Biochemist: This site on an acyl-CoA thioester hydrolase from Alphaproteobacteria offers a strand of mixed greasy and charged side chains beside a helix. How does a minibinder satisfy both those side chains and the strand's polar backbone?

The target: MNDSLSPTDDPRLAGTPTDRISDAARTRFRIDPGWHFGFERLVEWSDVDAFRHANHTSFLLWFEAARNRYLQAAGLPRLSADTPGPVMMSLEARYLLPLAYYDPVFVTARVRSMRRTSFVMEYAAWGEAGCHASCTAVLVLMINATGEKVAIPDGVRTAIRALDAPSEEGA

The starting binder: GPLSLDQHAERLREMGVEVERDDTQEESRLIFDAGNDADVITFVLSTANRFTFWQEGDGLRVEIIDS

A model of the two together, with the target as the first chain:
Amino acid sequence: MNDSLSPTDDPRLAGTPTDRISDAARTRFRIDPGWHFGFERLVEWSDVDAFRHANHTSFLLWFEAARNRYLQAAGLPRLSADTPGPVMMSLEARYLLPLAYYDPVFVTARVRSMRRTSFVMEYAAWGEAGCHASCTAVLVLMINATGEKVAIPDGVRTAIRALDAPSEEGA
Amino acid sequence: GPLSLDQHAERLREMGVEVERDDTQEESRLIFDAGNDADVITFVLSTANRFTFWQEGDGLRVEIIDS
Repeated sequence: MNDSLSPTDDPRLAGTPTDRISDAARTRFRIDPGWHFGFERLVEWSDVDAFRHANHTSFLLWFEAARNRYLQAAGLPRLSADTPGPVMMSLEARYLLPLAYYDPVFVTARVRSMRRTSFVMEYAAWGEAGCHASCTAVLVLMINATGEKVAIPDGVRTAIRALDAPSEEGA
Repeated sequence: GPLSLDQHAERLREMGVEVERDDTQEESRLIFDAGNDADVITFVLSTANRFTFWQEGDGLRVEIIDS
């Protein structure tokens, strides 16, 4: 039997072997069971402010990276003026614990719900003490050049269902 | 340490922002228009431990939530 959980064997996630949550990472970072997608990094010197902790804005950049990796893995085309891309309609963030230079951090993303053109993503940054920050964003898929809202493509929707089984209203 | 809601409000008002305080919910919050003011937006992003941004017209409306 083929290893069905290997990133190289899953066609929906081909080319993203480091963007899954290993059992070791889940244990080390105390990541809750409802998260399935993410990556590990270190807090770099450029992430840290004069107070010796990661800037709040650094967490948001990590969450943006997680969003982009997630959507690429789900099959959304790379950003261009003529292709649909996510536009953030709202953002709620909560910072709970600081991170210092060279601390390991695991950054996770998931889709909580989907509608026809919009979706809600959640993000979290996990240190060895557990969750250090969380964020929720409401996103709408739009063509940037025109502002036209676009339906989530069927293939992308299928991939997101397989990853997170989000709630769907009007699907 | 982190700024209190009153300290946030004072700093925002010094930046010329009209700030409304809402104490009617379980957690108090500040509500204001950041518009497209990069200094205001950066201040919130850098100092608030719990906040919400959302689009309103061509600019951003903000809540800072007591944490």

Structural biologist: It begins by pairing its third strand with target Met89, Leu91 and Ala93, while its second helix and a loop meet target Thr57 and His56. Every structure and outcome here is computed, with nothing measured at the bench.

Biochemist: The first round is L45N, where the binder's helical leucine rests against target Thr57. What happens?

Structural biologist: A large predicted loss, with no reliable placement of the binder. The position probably needs more nonpolar bulk than asparagine supplies. The start remains the incumbent, our best design so far.

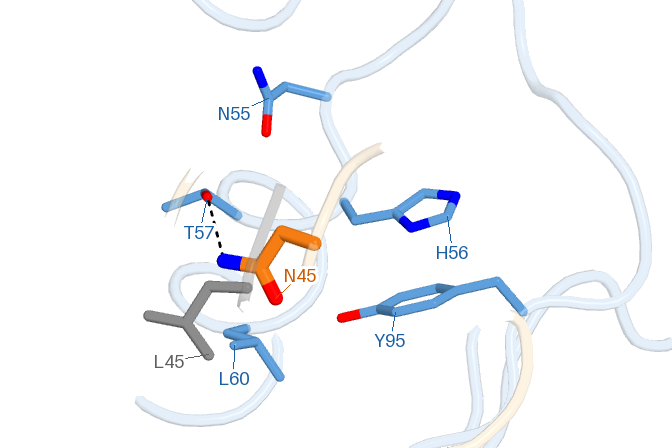
L45N near target Asn55, His56, Thr57, Leu60 and Tyr95, with the old side chain gray, the new one orange and target residues blue. These views use one predicted model apiece and draw its polar contacts as dashes; the text follows the consensus of the predictions, so the two can differ.

Biochemist: What about T52K with Q55R, on the pairing strand? Thr52 touches target Glu92, while Gln55 packs and pairs backbones with target Met89.

Structural biologist: They bring a large predicted gain, and both carry forward. Lys52 lies against Glu92, plausibly complementing its charge. Arg55 keeps the Met89 contacts and adds a hydrogen bond to the backbone of target Met88. Neither edit can take sole credit.

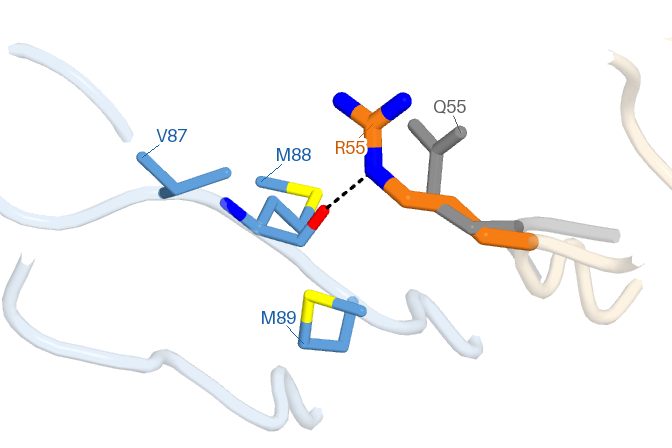
Q55R beside target Val87, Met88 and Met89.

Biochemist: And F51K? Phe51 pairs backbones with target Ala93 and packs against it and Tyr95.

Structural biologist: The predicted loss is large, and no dependable pose emerges. A charged, flexible lysine probably cannot replace the ring on this nonpolar patch.

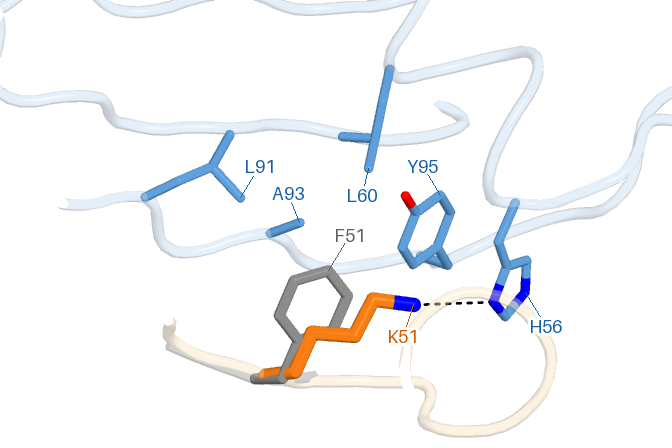
F51K among target His56, Leu60, Leu91, Ala93 and Tyr95.

Biochemist: How does R55P fare, replacing the arginine that bonds to target Met88 and Met89?

Structural biologist: It suffers a large predicted loss. Proline only grazes those methionines, although binder Phe53 now meets target Leu91. Lacking an amide hydrogen, proline likely disrupts the strand pairing.

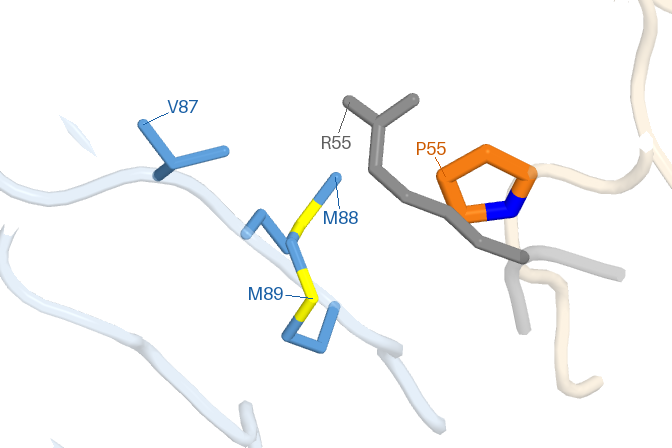
R55P beside target Val87, Met88 and Met89.

Biochemist: Next come L45Y and K52R, at residues touching target Thr57 and Glu92, respectively.

Structural biologist: That round gives a predicted loss, so the incumbent stands. Tyr45 leans on target Leu60 instead, and Arg52 stays against Glu92. Either larger side chain might fit less well, but the contacts don't say which.

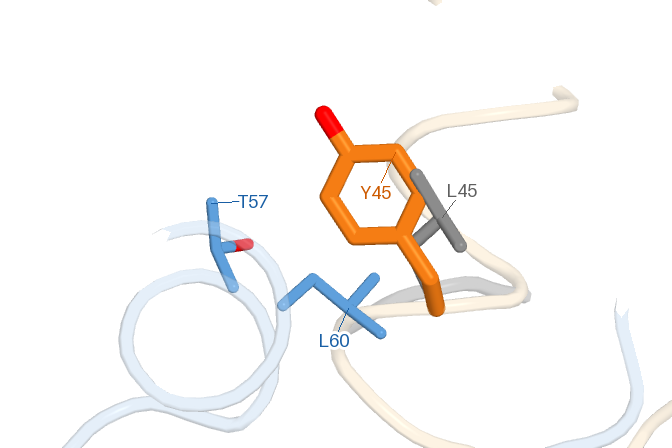
L45Y near target Thr57 and Leu60.

Biochemist: What of W54M, where the strand's tryptophan lies over target Ser90?

Structural biologist: The prediction hardly moves, and Trp54 stays. Methionine merely brushes target Met89 and Ser90, suggesting that the ring's packing contributes little.

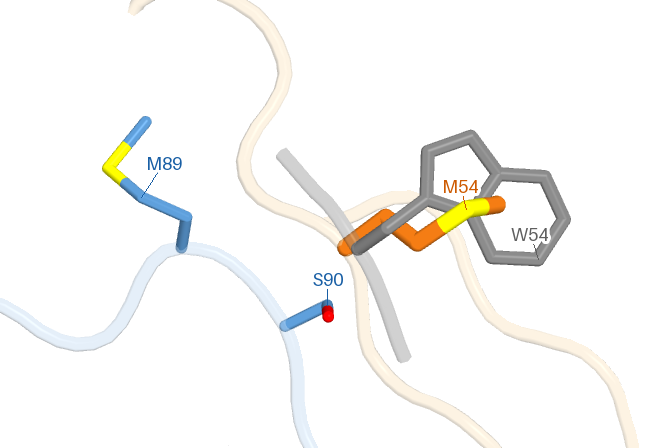
W54M beside target Met89 and Ser90.

Biochemist: Binder Phe53 pairs backbones with target Leu91. What does F53I do?

Structural biologist: It yields a predicted gain and joins the incumbent. The pairing persists, though binder Arg50 loses a salt bridge to target Glu92, and binder Phe51 leaves target Tyr95. The contacts don't explain the gain; isoleucine's preference for strands might.

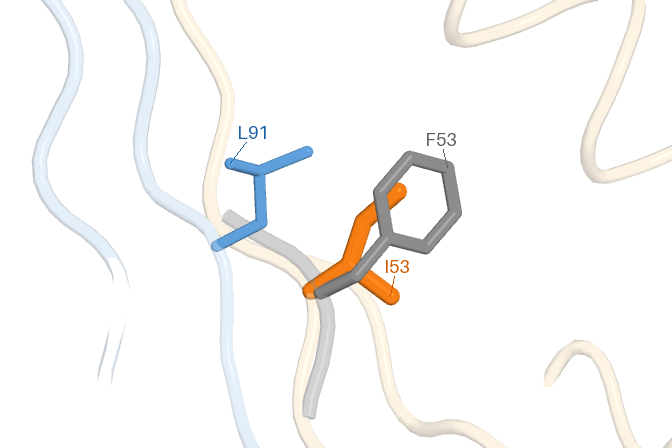
F53I opposite target Leu91.

Biochemist: In the binder's loop, Ala48 hydrogen-bonds through its backbone to target His56. What follows from A48H?

Structural biologist: A large predicted loss. His48 presses against His56, and both it and binder Asn49 lack the earlier hydrogen bonds there, although the contacts lost in the previous round return. The ring probably crowds the loop.

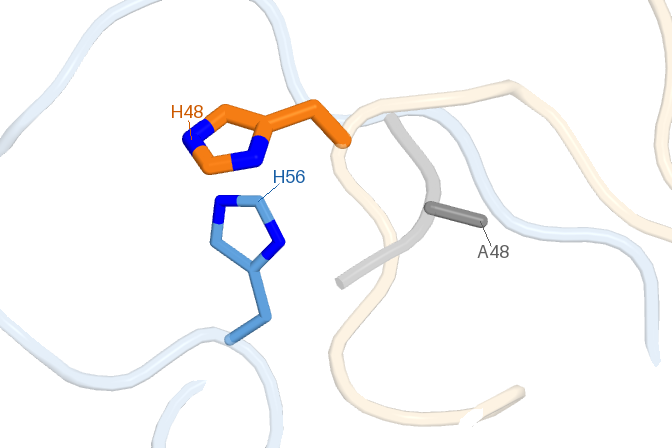
A48H beside target His56.

Biochemist: And S46M, at a helical serine that scarcely reaches target His56 and Thr57?

Structural biologist: Essentially no predicted change, so serine stays. Methionine settles against target Asn55 and Thr57, but covering this polar surface apparently earns little.

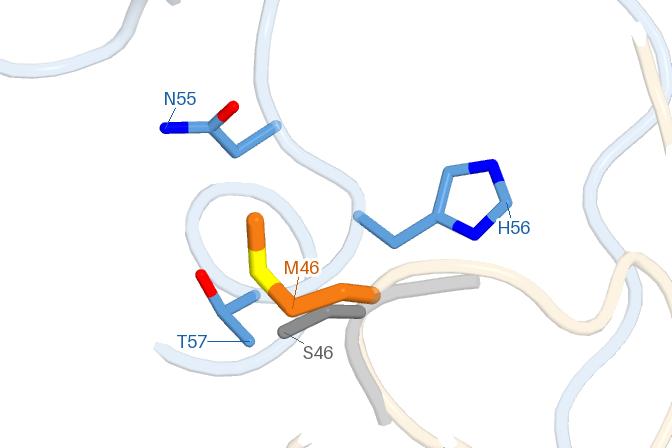
S46M near target Asn55, His56 and Thr57.

Biochemist: N49D alters the loop residue that hydrogen-bonds to target His56 and pairs backbones with target Tyr95. The result?

Structural biologist: A predicted tie, leaving Asn49 in place. Aspartate keeps both interactions, probably because it offers a similar shape and an accepting oxygen.

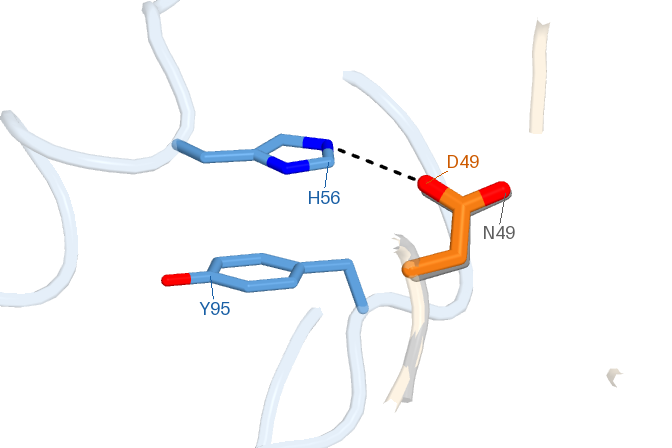
N49D with target His56 and Tyr95.

Biochemist: Suppose S46M comes with I53H. Ser46 skims target His56 and Thr57, and Ile53 pairs with target Leu91.

Structural biologist: Together they incur a large predicted loss. Met46 touches target Asn55, His53 pairs and packs with Leu91, and contacts appear elsewhere too. Since S46M alone is neutral, histidine is the likely cause, perhaps because its polar ring suits a leucine neighbour poorly.

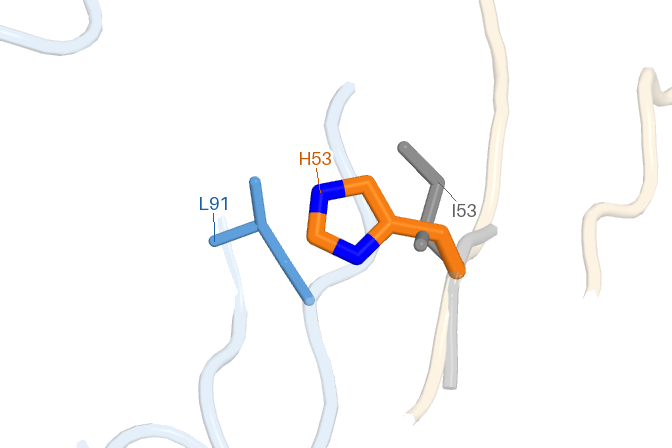
I53H opposite target Leu91.

Biochemist: The binder's own Leu60, on its fourth strand, has no consistent target contact. What about L60W?

Structural biologist: A predicted gain makes this the incumbent. Trp60 reaches target Met88, and binder Ile53 now nestles against target Leu91. The broad ring seems to extend the nonpolar interface beyond leucine's reach.

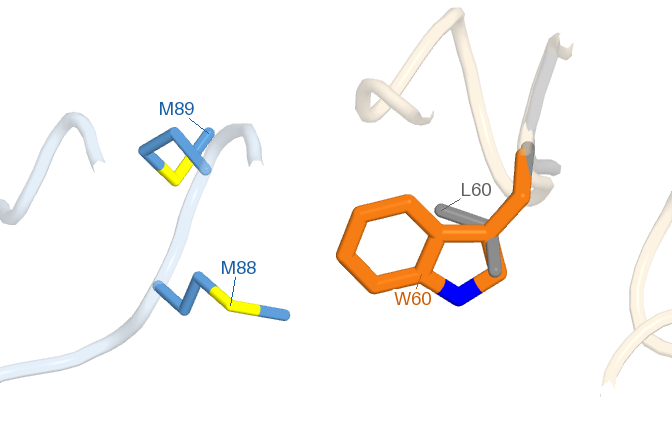
L60W near target Met88 and Met89.

Biochemist: How does L45Y do alone, with binder Leu45 now resting on target Leu60?

Structural biologist: It comes out level in the predictions, and leucine stays. Tyr45 contacts target Leu60 and Leu91, so a ring appears tolerable. That casts suspicion on K52R in the earlier pair, though the incumbent has since changed.

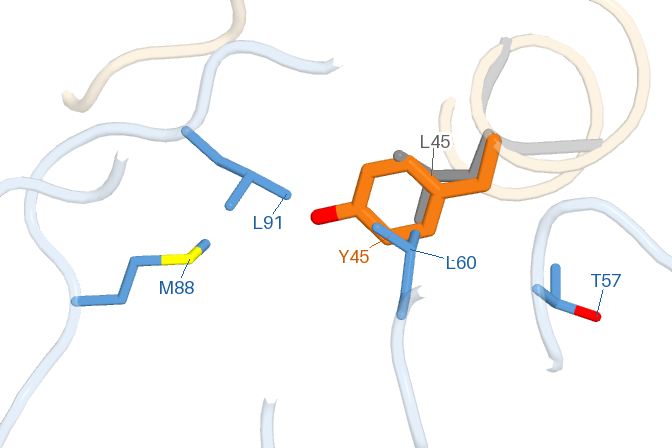
L45Y among target Thr57, Leu60, Met88 and Leu91.

Biochemist: Take N49K with K52Y. Asn49 bonds to target His56 and Tyr95, and Lys52 touches target Glu92.

Structural biologist: The round ends in a large predicted loss. Lys49 keeps the backbone pairing but drops the His56 bond, while Tyr52 spreads over target Ser90, Leu91 and Glu92. Losing that bond, the positive charge beside Glu92, or both could be responsible.

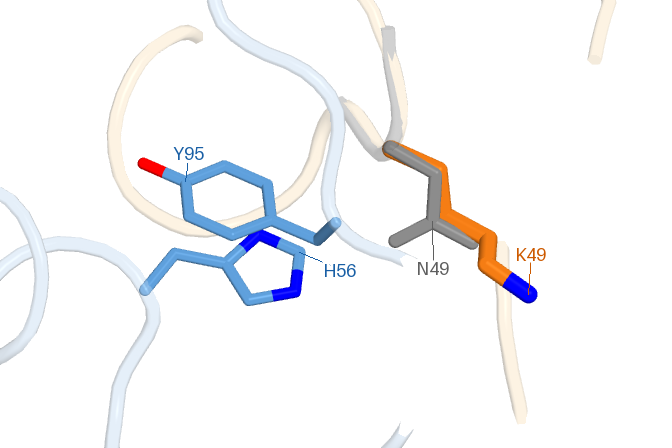
N49K with target His56 and Tyr95.

Biochemist: And R55M, where arginine currently packs and pairs backbones with target Met89?

Structural biologist: Neither gain nor loss is predicted, so Arg55 remains. Methionine preserves both contacts. Considering proline's result, the backbone seems to matter more here than charge.

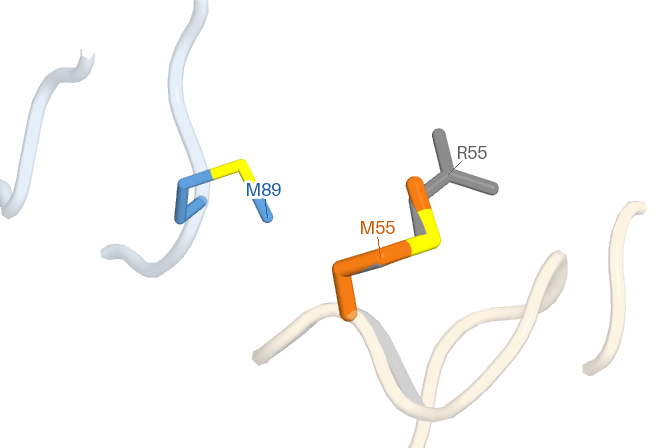
R55M beside target Met89.

Biochemist: On the pairing strand, binder Arg50 lies against target Arg94, a like charge. What comes of R50Y?

Structural biologist: There is a predicted gain, and the edit is kept. Tyr50 packs against target Glu92 and Arg94 and hydrogen-bonds to the glutamate. It plausibly relieves repulsion while preserving packing.

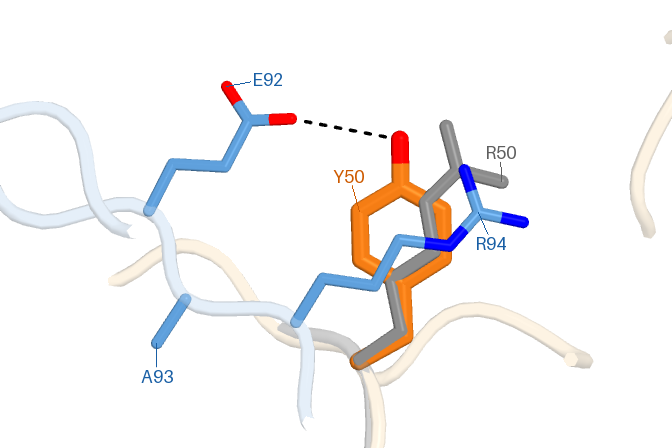
R50Y opposite target Glu92, Ala93 and Arg94.

Biochemist: What about S46Y with K52S? Ser46 lightly brushes target His56 and Thr57, and Lys52 sits against target Glu92.

Structural biologist: The pair produces a predicted loss and is dropped. Tyr46 touches Thr57 and bonds through its backbone to His56. Ser52 hydrogen-bonds to Glu92, while binder Tyr50 stops doing so. Removing lysine's charge may be the cost, but neither edit is isolated.

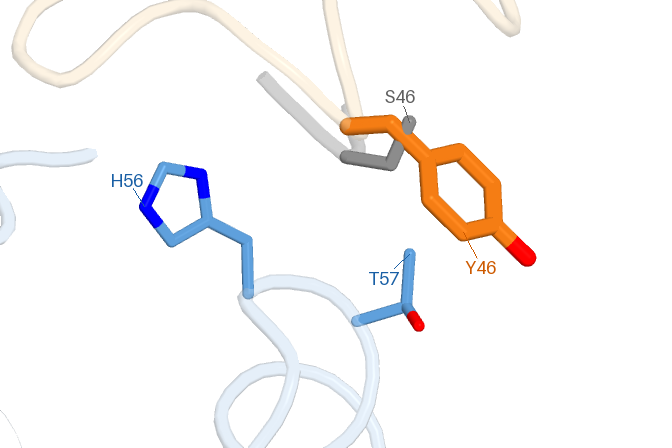
S46Y near target His56 and Thr57.

Biochemist: Which design ranks highest overall?

Structural biologist: The one carrying R50Y, T52K, F53I, Q55R and L60W, a large predicted gain over the start. Its interface is confidently modelled and includes a salt bridge from binder Glu27 to target Arg94.

Its sequence: GPLSLDQHAERLREMGVEVERDDTQEESRLIFDAGNDADVITFVLSTANYFKIWREGDGWRVEIIDS

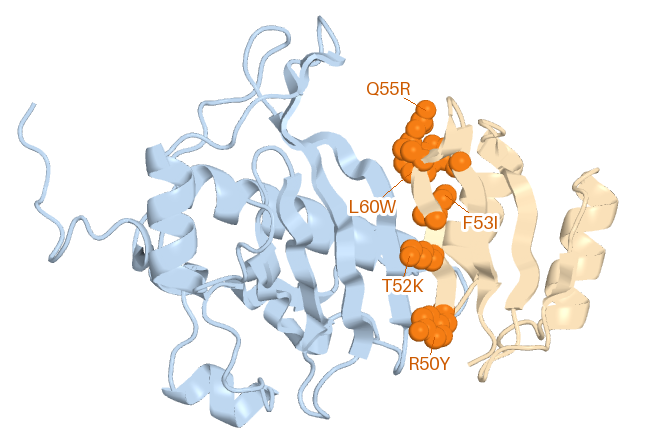
The final complex, target pale blue and binder pale orange, with side chains that differ from the start as orange spheres.

Biochemist: So what does this target want from a binder?

Structural biologist: The predictions favor unbroken backbone pairing from binder positions 49, 51, 53 and 55 to target Tyr95, Ala93, Leu91 and Met89. Around it they favor nonpolar bulk on the binder: Phe51, Ile53, leucine or tyrosine at 45, and Trp60 reaching target Met88.

Facing target Glu92 and Arg94, they prefer tyrosine at 50 and probably lysine at 52, though that position never changes alone. Near target His56, they favor a small residue at 48 and probably an acceptor such as asparagine or aspartate at 49. Binder positions 46, 54 and 55 tolerate methionine.

They disfavor proline in the pairing strand, bulk at 48, and strongly polar replacements at 45, 51 or 53, even where such an edit adds contacts.